User: How can a small protein grip a site that combines an exposed strand edge, which needs hydrogen-bond partners, with greasy side chains bordered by charges? The target is a bacterial YbgC/FadM family acyl-CoA thioesterase.

Target sequence: MTAAIQFPASSSWYRHYVSYGETDTMGVLYYAEYLHIFERARSFFIREHGMSYAEVERRGIILPVREAQCRYRVPVRFDDEILVHVGITRWNRASMLFGYEVMNHDRTVLHATGMTEHAAVDATGRPVRVPDWLRELFA

Starting minibinder: HLTVSSIETTETVEPNGSRRIEKVIQVNGGTLIVVLELEVDENEEKEQTLNLYWDDGISVDDALEVFARLEELLEIIEDALQ

The predicted pose of the binder on its target:
């Protein structure tokens, strides 16, 4: 059962061209490569908001991925141009969730959806509340 | 680079062909869990969901490397996408 992801206004669209190295011998994108593409989409999203993971970490917050999900609908193939809709879909007290929609180049085909949950921890690995400055940056 | 010490697998198969496979994987840095669900709907359309969890202190790259070595998951996903 798949519900449409409701993205906030702050969401971004990350463009990716599928390379041969990301595909199997039949030219189909490997299932695990979606998760690497999600990571690139997150990095793009954060930079568009004037931030980087390095700066978040310098401010004392580490955001490790705790959970990842990918739902596969229509295979992506070598040399496809895809657009990944990425944004923060839920804020919890000590974590946040990113949502992803992998679309074709003109946004008419949904290839896959995804989610990653990121825990907020301090430098010692202890859970901390997601700070207000972080919530406000991506609101 | 993680060393796998054990893998415990649970599989549920529904009469309609829906499937759930859970693997609990012990490594030198903690525990990883993969859950693969293949859902077959009323129109016989298939949806695959992969859920991955891992302990703090395990990097995403290390976790994904272990998951990529799970040949069974690759076969199930490829079969369902074709």
């Amino acid at each position: 059962m798949t519900a449409a992801i409701q993205f906030p206004a702050s969401s971004s669209w990350y463009r990716h061209y599928v390379s041969y190295g990301e595909t199997d011998t039949m030219g189909v994108l490997y299932y695990a490569e979606y998760l690497h593409i999600f990571e690139r989409a997150r990095s793009f999203f954060i930079r568009e908001h004037g931030m980087s993971y390095a700066e978040v970490e310098r401010r004392g917050i580490i955001l490790p991925v705790r959970e990842a999900q990918c739902r596969y609908r229509v295979p992506v193939r070598f040399d496809d141009e895809i657009l990944v809709h990425v944004g923060i879909t839920r804020w919890n007290r000590a974590s946040m969730l990113f949502g992803y929609e992998v679309m074709n180049h003109d946004r008419t085909v949904l290839h896959a959806t995804g989610m990653t949950e990121h825990a907020a921890v301090d430098a010692t690995g202890r859970p901390v509340r997601v700070p207000d400055w972080l919530r406000e940056l991506f609101a | 680079h993680l060393t796998v010490s054990s893998i415990e697998t649970t599989e549920t198969v529904e009469p309609n062909g829906s499937r759930r496979i859970e693997k609990v994987i012990q490594v030198n840095g903690g525990t990883l869990i993969v859950v693969l669900e293949l859902e077959v709907d009323e129109n016989e359309e298939k949806e695959q969901t992969l859920n991955l969890y891992w302990d703090d202190g395990i990097s995403v790259d290390d976790a994904l490397e272990v998951f990529a070595r799970l040949e069974e998951l690759l076969e199930i996903i490829e079969d369902a996408l074709q």

Model: The binder lays its fourth strand along the target's edge, from Arg66 to Tyr72, while its helices cover target Tyr31 and Leu35. All structures and outcomes here are computed predictions, not laboratory measurements. Each round modifies the running best, initially this starting design, and is compared with it.

User: What happens with binder mutations Leu50Tyr and Ala68Val?

Model: Predicted binding is much weaker. Leu50, on the pairing strand, originally rests against target Tyr31 and Tyr72, while binder Ala68 in the first helix only grazes Tyr31. The variant has no reliable placement, and this round cannot apportion the blame.

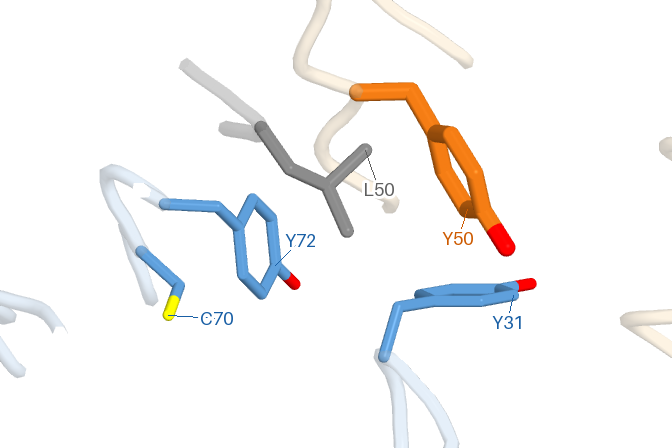
Leu50Tyr is overlaid on the earlier pose, with the old side chain gray, the new one orange, and target Tyr31, Cys70 and Tyr72 blue. Here and below, any dashes link polar atoms that lie close in one sampled model; some don't hold up in repeat predictions, and the text doesn't count them.

User: What about Leu50Lys?

Model: It is predicted to be severely damaging. Leucine's contacts with the tyrosines and its backbone hydrogen bond to target Cys70 give way to an uncertain pose. Burying a charge here is probably costly.

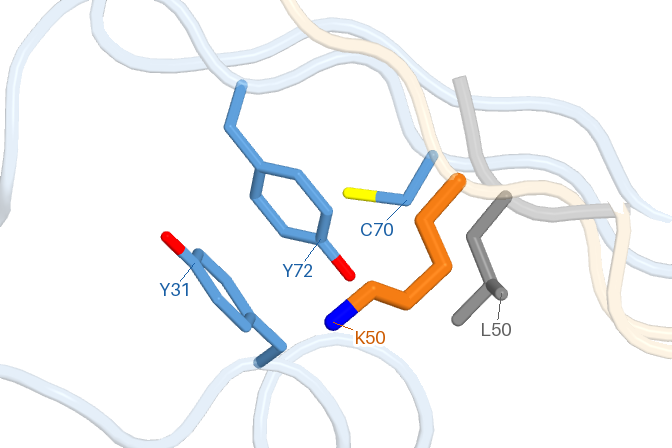
Leu50Lys appears with target Tyr31, Cys70 and Tyr72.

User: How does Gln82Glu fare?

Model: Predicted binding is essentially unchanged. Neither residue keeps a lasting contact with the target from the binder's tail, which may explain why the added charge matters little.

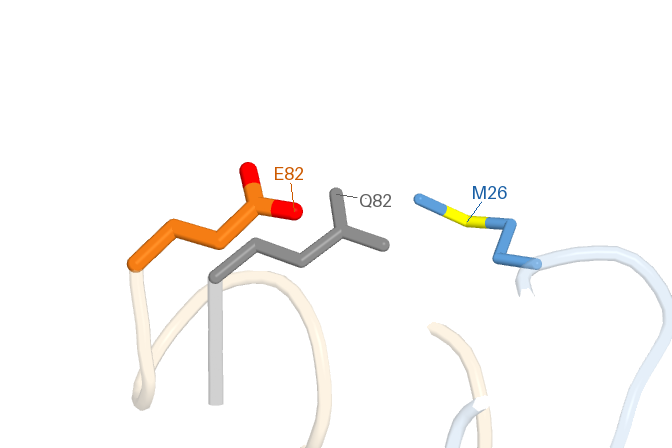
Gln82Glu is shown with target Met26.

User: And Leu50Tyr alone?

Model: Predicted binding is far weaker, with no dependable pose, so this mutation does harm without Ala68Val. The space beside the target tyrosines seems to suit leucine better than a charge or a bulky ring.

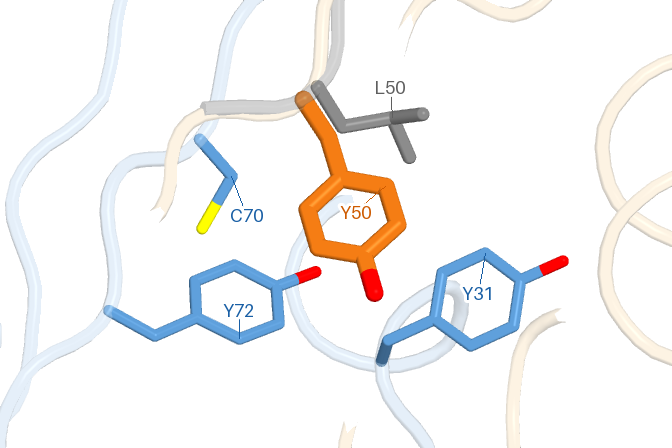
Leu50Tyr is drawn beside target Tyr31, Cys70 and Tyr72.

User: What do Thr49Leu and Phe67Ile do together?

Model: The pair is predicted to be tolerated, without gain. On the strand, Leu49 touches target Gln69 and Arg71 as threonine does. In the first helix, Ile67 keeps the backbone hydrogen bond to target Tyr31 and adds packing against it.

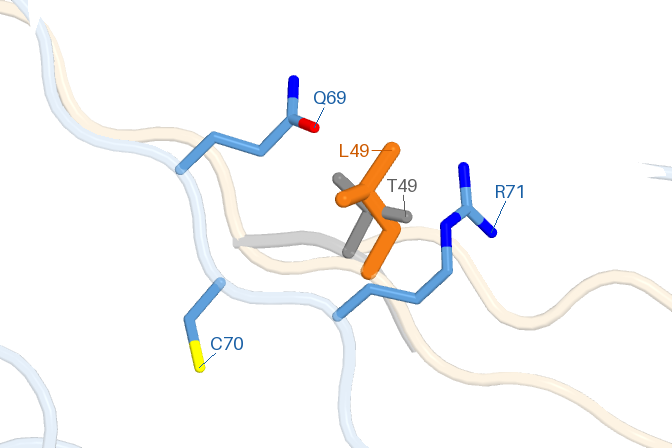
Thr49Leu appears with target Gln69, Cys70 and Arg71.

User: What about Asp56Thr?

Model: Predicted binding stays about level. This loop position trades a salt bridge with target Arg66 for contact with target Pro64. Binder Glu47 and Thr49 gain polar contacts with target Arg71, which may compensate.

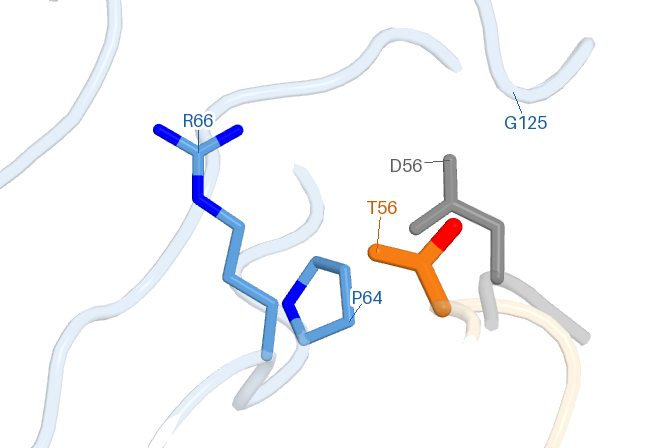
Asp56Thr is shown with target Pro64, Arg66 and Gly125.

User: And Gln48Val?

Model: Predicted binding is much stronger, and this becomes the running best. Valine keeps the strand's backbone hydrogen bond with target Tyr72 and adds packing against that residue. Binder Ile77 also reaches Tyr72, and Leu81 reaches target Arg73. A small, strand-favoring hydrocarbon plausibly lets strand and helix close around the ring.

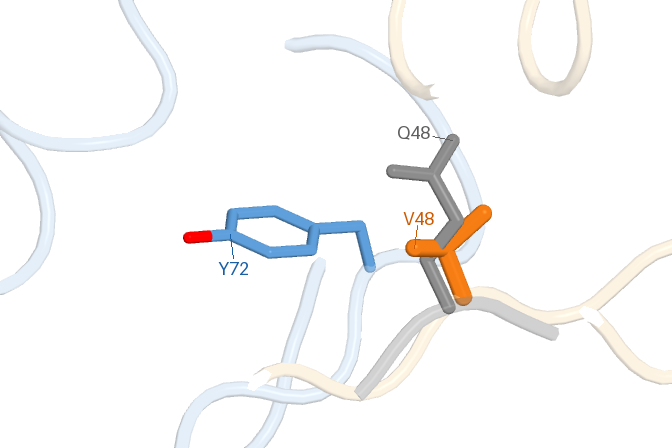
Gln48Val is drawn beside target Tyr72.

User: What follows from Val48Arg with Leu50Ile?

Model: The combination is predicted to be very damaging. Arg48 keeps the backbone bond but loses the packing against target Tyr72, as does binder Ile77. Ile50 retains leucine's contacts, which casts suspicion on arginine, though neither mutation is isolated.

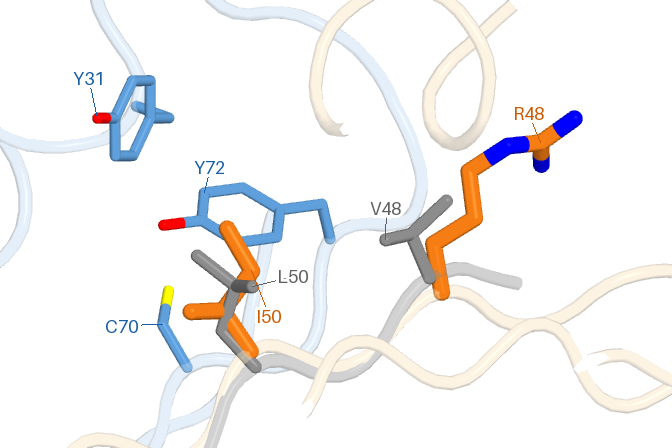
Val48Arg and Leu50Ile appear with target Tyr31, Cys70 and Tyr72.

User: How about Val48Tyr?

Model: Predicted binding is much weaker. Tyrosine still touches target Tyr72, but binder Leu52, Leu74 and Ile77 lose their respective contacts with target Leu35, Tyr30 and Tyr72. The larger side chain may disturb the surrounding fit.

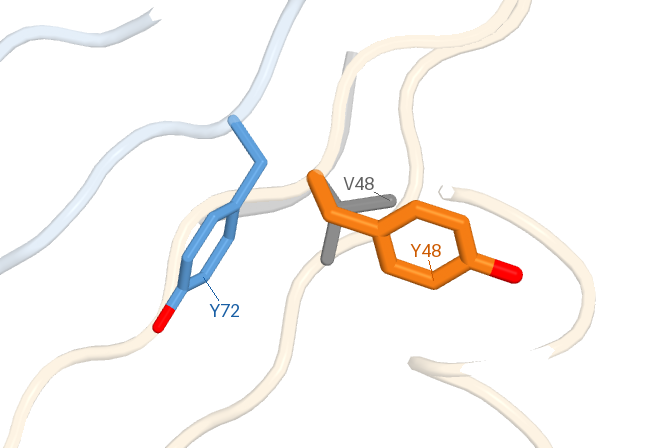
Val48Tyr is shown with target Tyr72.

User: What does Thr49Leu do by itself?

Model: It is predicted to be tolerated, and the running best stays as it is. Leucine keeps threonine's contact with target Gln69 and adds Arg71, but these polar neighbors apparently offer little reward for extra hydrocarbon.

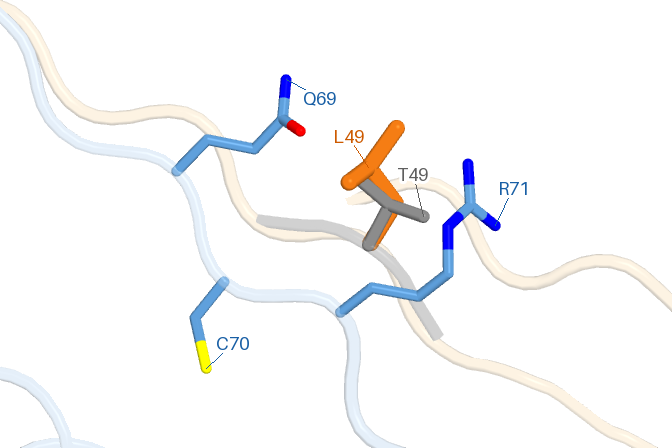
Thr49Leu is drawn beside target Gln69, Cys70 and Arg71.

User: And Val60Tyr?

Model: This is predicted to be highly advantageous, and it joins Val48 in the running best. Both side chains reach target Val65 from the first helix. With tyrosine, binder Phe67 settles against target Tyr31 and Ala32, while Leu50 and Leu52 give up some packing. The ring may fill the space better and reseat the helix.

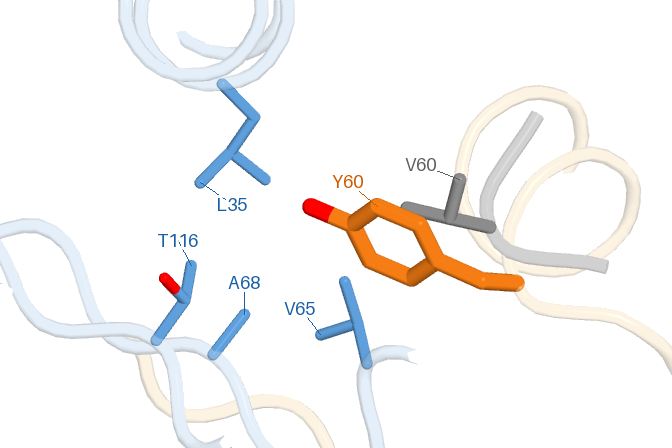
Val60Tyr appears with target Leu35, Val65, Ala68 and Thr116.

User: What about Phe67Leu?

Model: Predicted binding hardly moves, so phenylalanine stays. Leucine preserves the backbone hydrogen bond to target Tyr31 and the packing with Tyr31 and Ala32, but not with Leu35. An aromatic ring seems dispensable here.

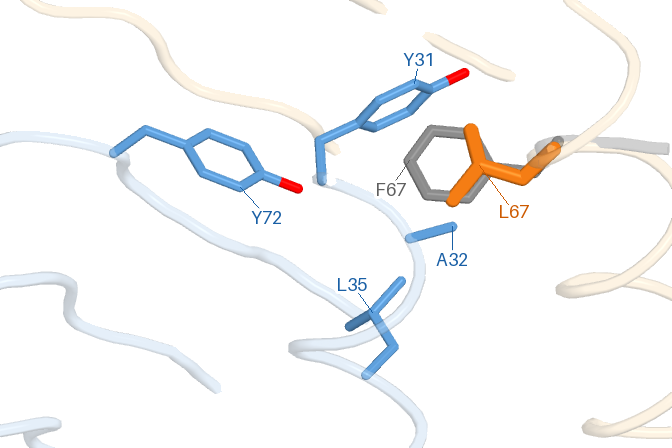
Phe67Leu is shown with target Tyr31, Ala32, Leu35 and Tyr72.

User: How does Tyr60Leu fare?

Model: Predicted binding is weaker. Leucine still meets target Val65, but binder Phe67 loses its packing with target Tyr31, Ala32 and Leu35. This fits the idea that tyrosine positions the helix better than smaller aliphatic residues do.

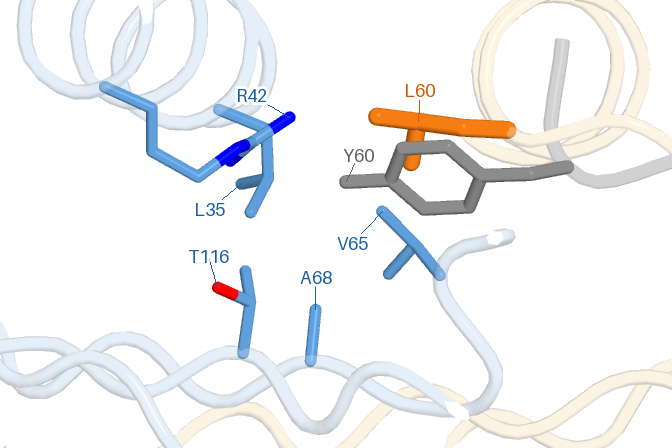
Tyr60Leu is drawn with target Leu35, Arg42, Val65, Ala68 and Thr116.

User: What happens with Asp41Tyr and Leu81Glu?

Model: Together they are predicted to be severely damaging. Position 41, on the third strand, touches target Met1 either way. In the second helix, Glu81 abandons leucine's contacts with target Tyr72, Arg73 and Pro75, and the binder shifts. Losing that nonpolar anchor is a plausible cause, though the two effects are not separated.

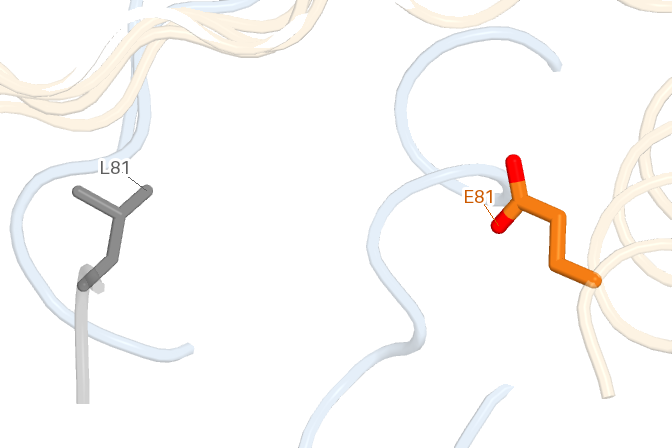
Leu81Glu is shown with the old binder overlaid on the new pose.

User: And Ile77Glu?

Model: Weaker binding is predicted. This second-helix position still touches target Tyr31, but binder Phe67 loses packing there and Leu50 loses target Tyr72. A carboxylate is probably a poor partner for this aromatic patch.

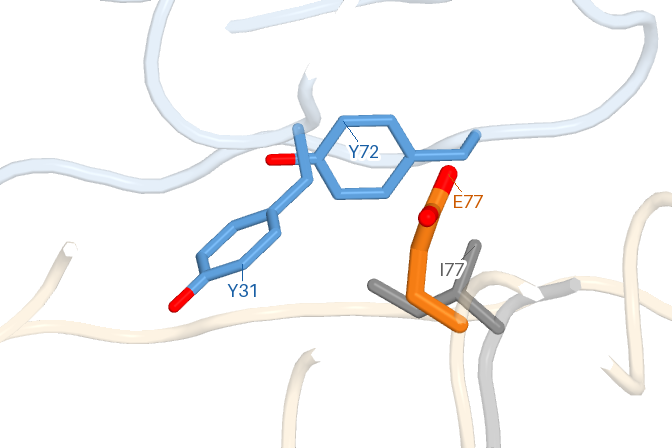
Ile77Glu appears with target Tyr31 and Tyr72.

User: What about Phe67Leu with Leu74Ala?

Model: Predicted binding is stronger, and both mutations enter the running best. Leu67 keeps contact with target Tyr31 and Ala32, while Ala74, in the second helix, retains Tyr30 and Tyr31. On the strand, binder Leu50 and Leu52 regain packing, and Trp54 gains a backbone bond with target Arg66, though Val48 loses its packing. Since Phe67Leu alone is neutral, the smaller Ala74 may allow a closer fit, by itself or with Leu67.

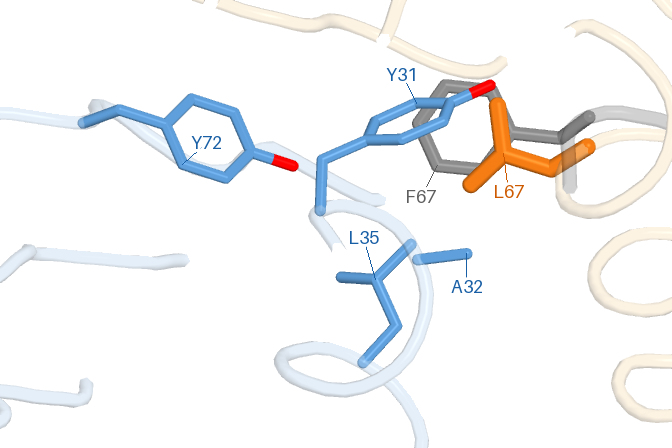
Phe67Leu is drawn beside target Tyr31, Ala32, Leu35 and Tyr72.

User: What does Asn51Val do?

Model: It is predicted to be tolerated, but is not carried forward. This strand position loses its hydrogen bond to target Gln69 while touching both Gln69 and Glu67, so that bond appears optional.

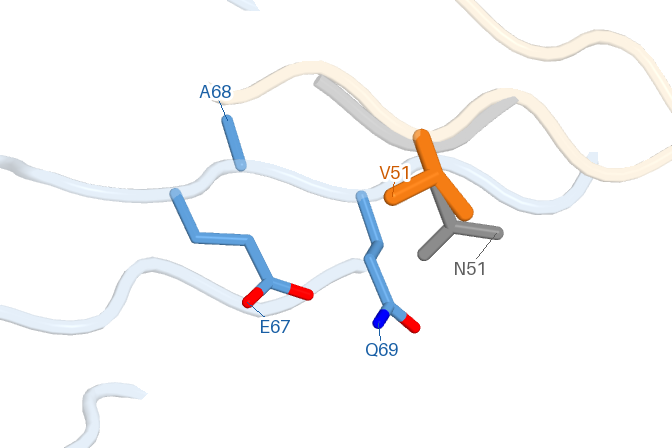
Asn51Val appears with target Glu67, Ala68 and Gln69.

User: And Asn51Asp?

Model: Predicted binding is about the same. Aspartate keeps the hydrogen bond to target Gln69 but brings a negative charge near target Glu67, with no evident penalty. Asparagine stays.

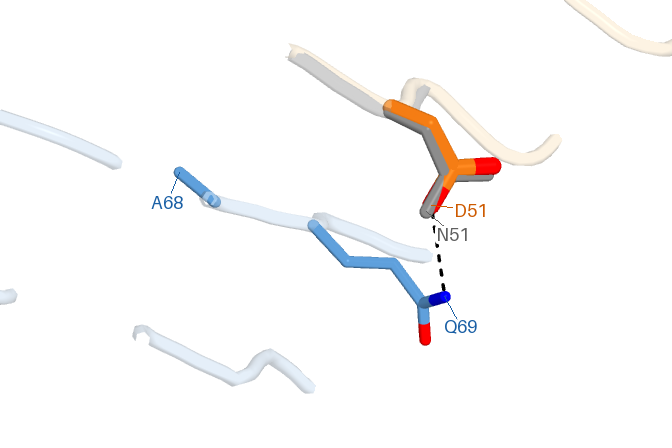
Asn51Asp is shown with target Ala68 and Gln69.

User: Which design is best overall?

Model: The one carrying Gln48Val, Val60Tyr, Phe67Leu and Leu74Ala. Its predicted binding is much stronger than the start's, and its interface is modelled with confidence.

Final sequence: HLTVSSIETTETVEPNGSRRIEKVIQVNGGTLIVVLELEVDENEEKEVTLNLYWDDGISYDDALEVLARLEELAEIIEDALQ

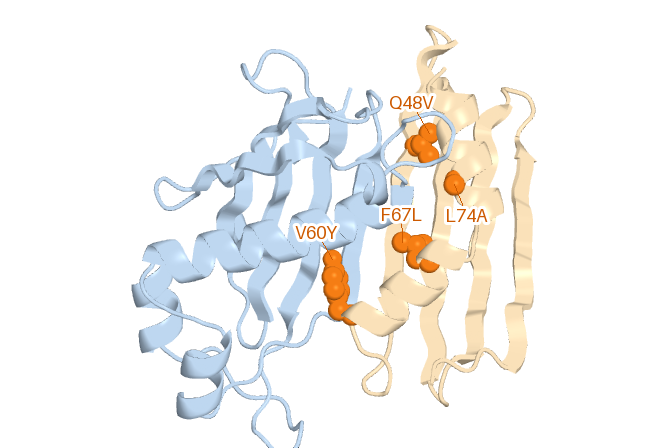
The final complex shows the target in pale blue and the binder in pale orange, with side chains that differ from the start as orange spheres.

User: What does this target want from a binder?

Model: The predictions favor a strand whose positions 48, 50, 52 and 54 pair with the backbone of target Tyr72, Cys70, Ala68 and Arg66. They prefer compact valine at 48 and leucine at 50, beside the target's tyrosines. In the helices, they favor tyrosine at 60, against target Leu35, Glu39 and Val65, and leucine at 67 together with alanine at 74 around target Tyr31. Nonpolar Ile77 and Leu81 complete the cover over target Tyr72.

Binder positions 49, 51, 56 and 82 accept the substitutions tried, with little predicted gain. The predictions argue against tyrosine at 48 or 50, leucine in place of Tyr60, and charges in the aromatic patch: lysine at 50, glutamate at 77 and, judging only from paired mutations, arginine at 48 or glutamate at 81.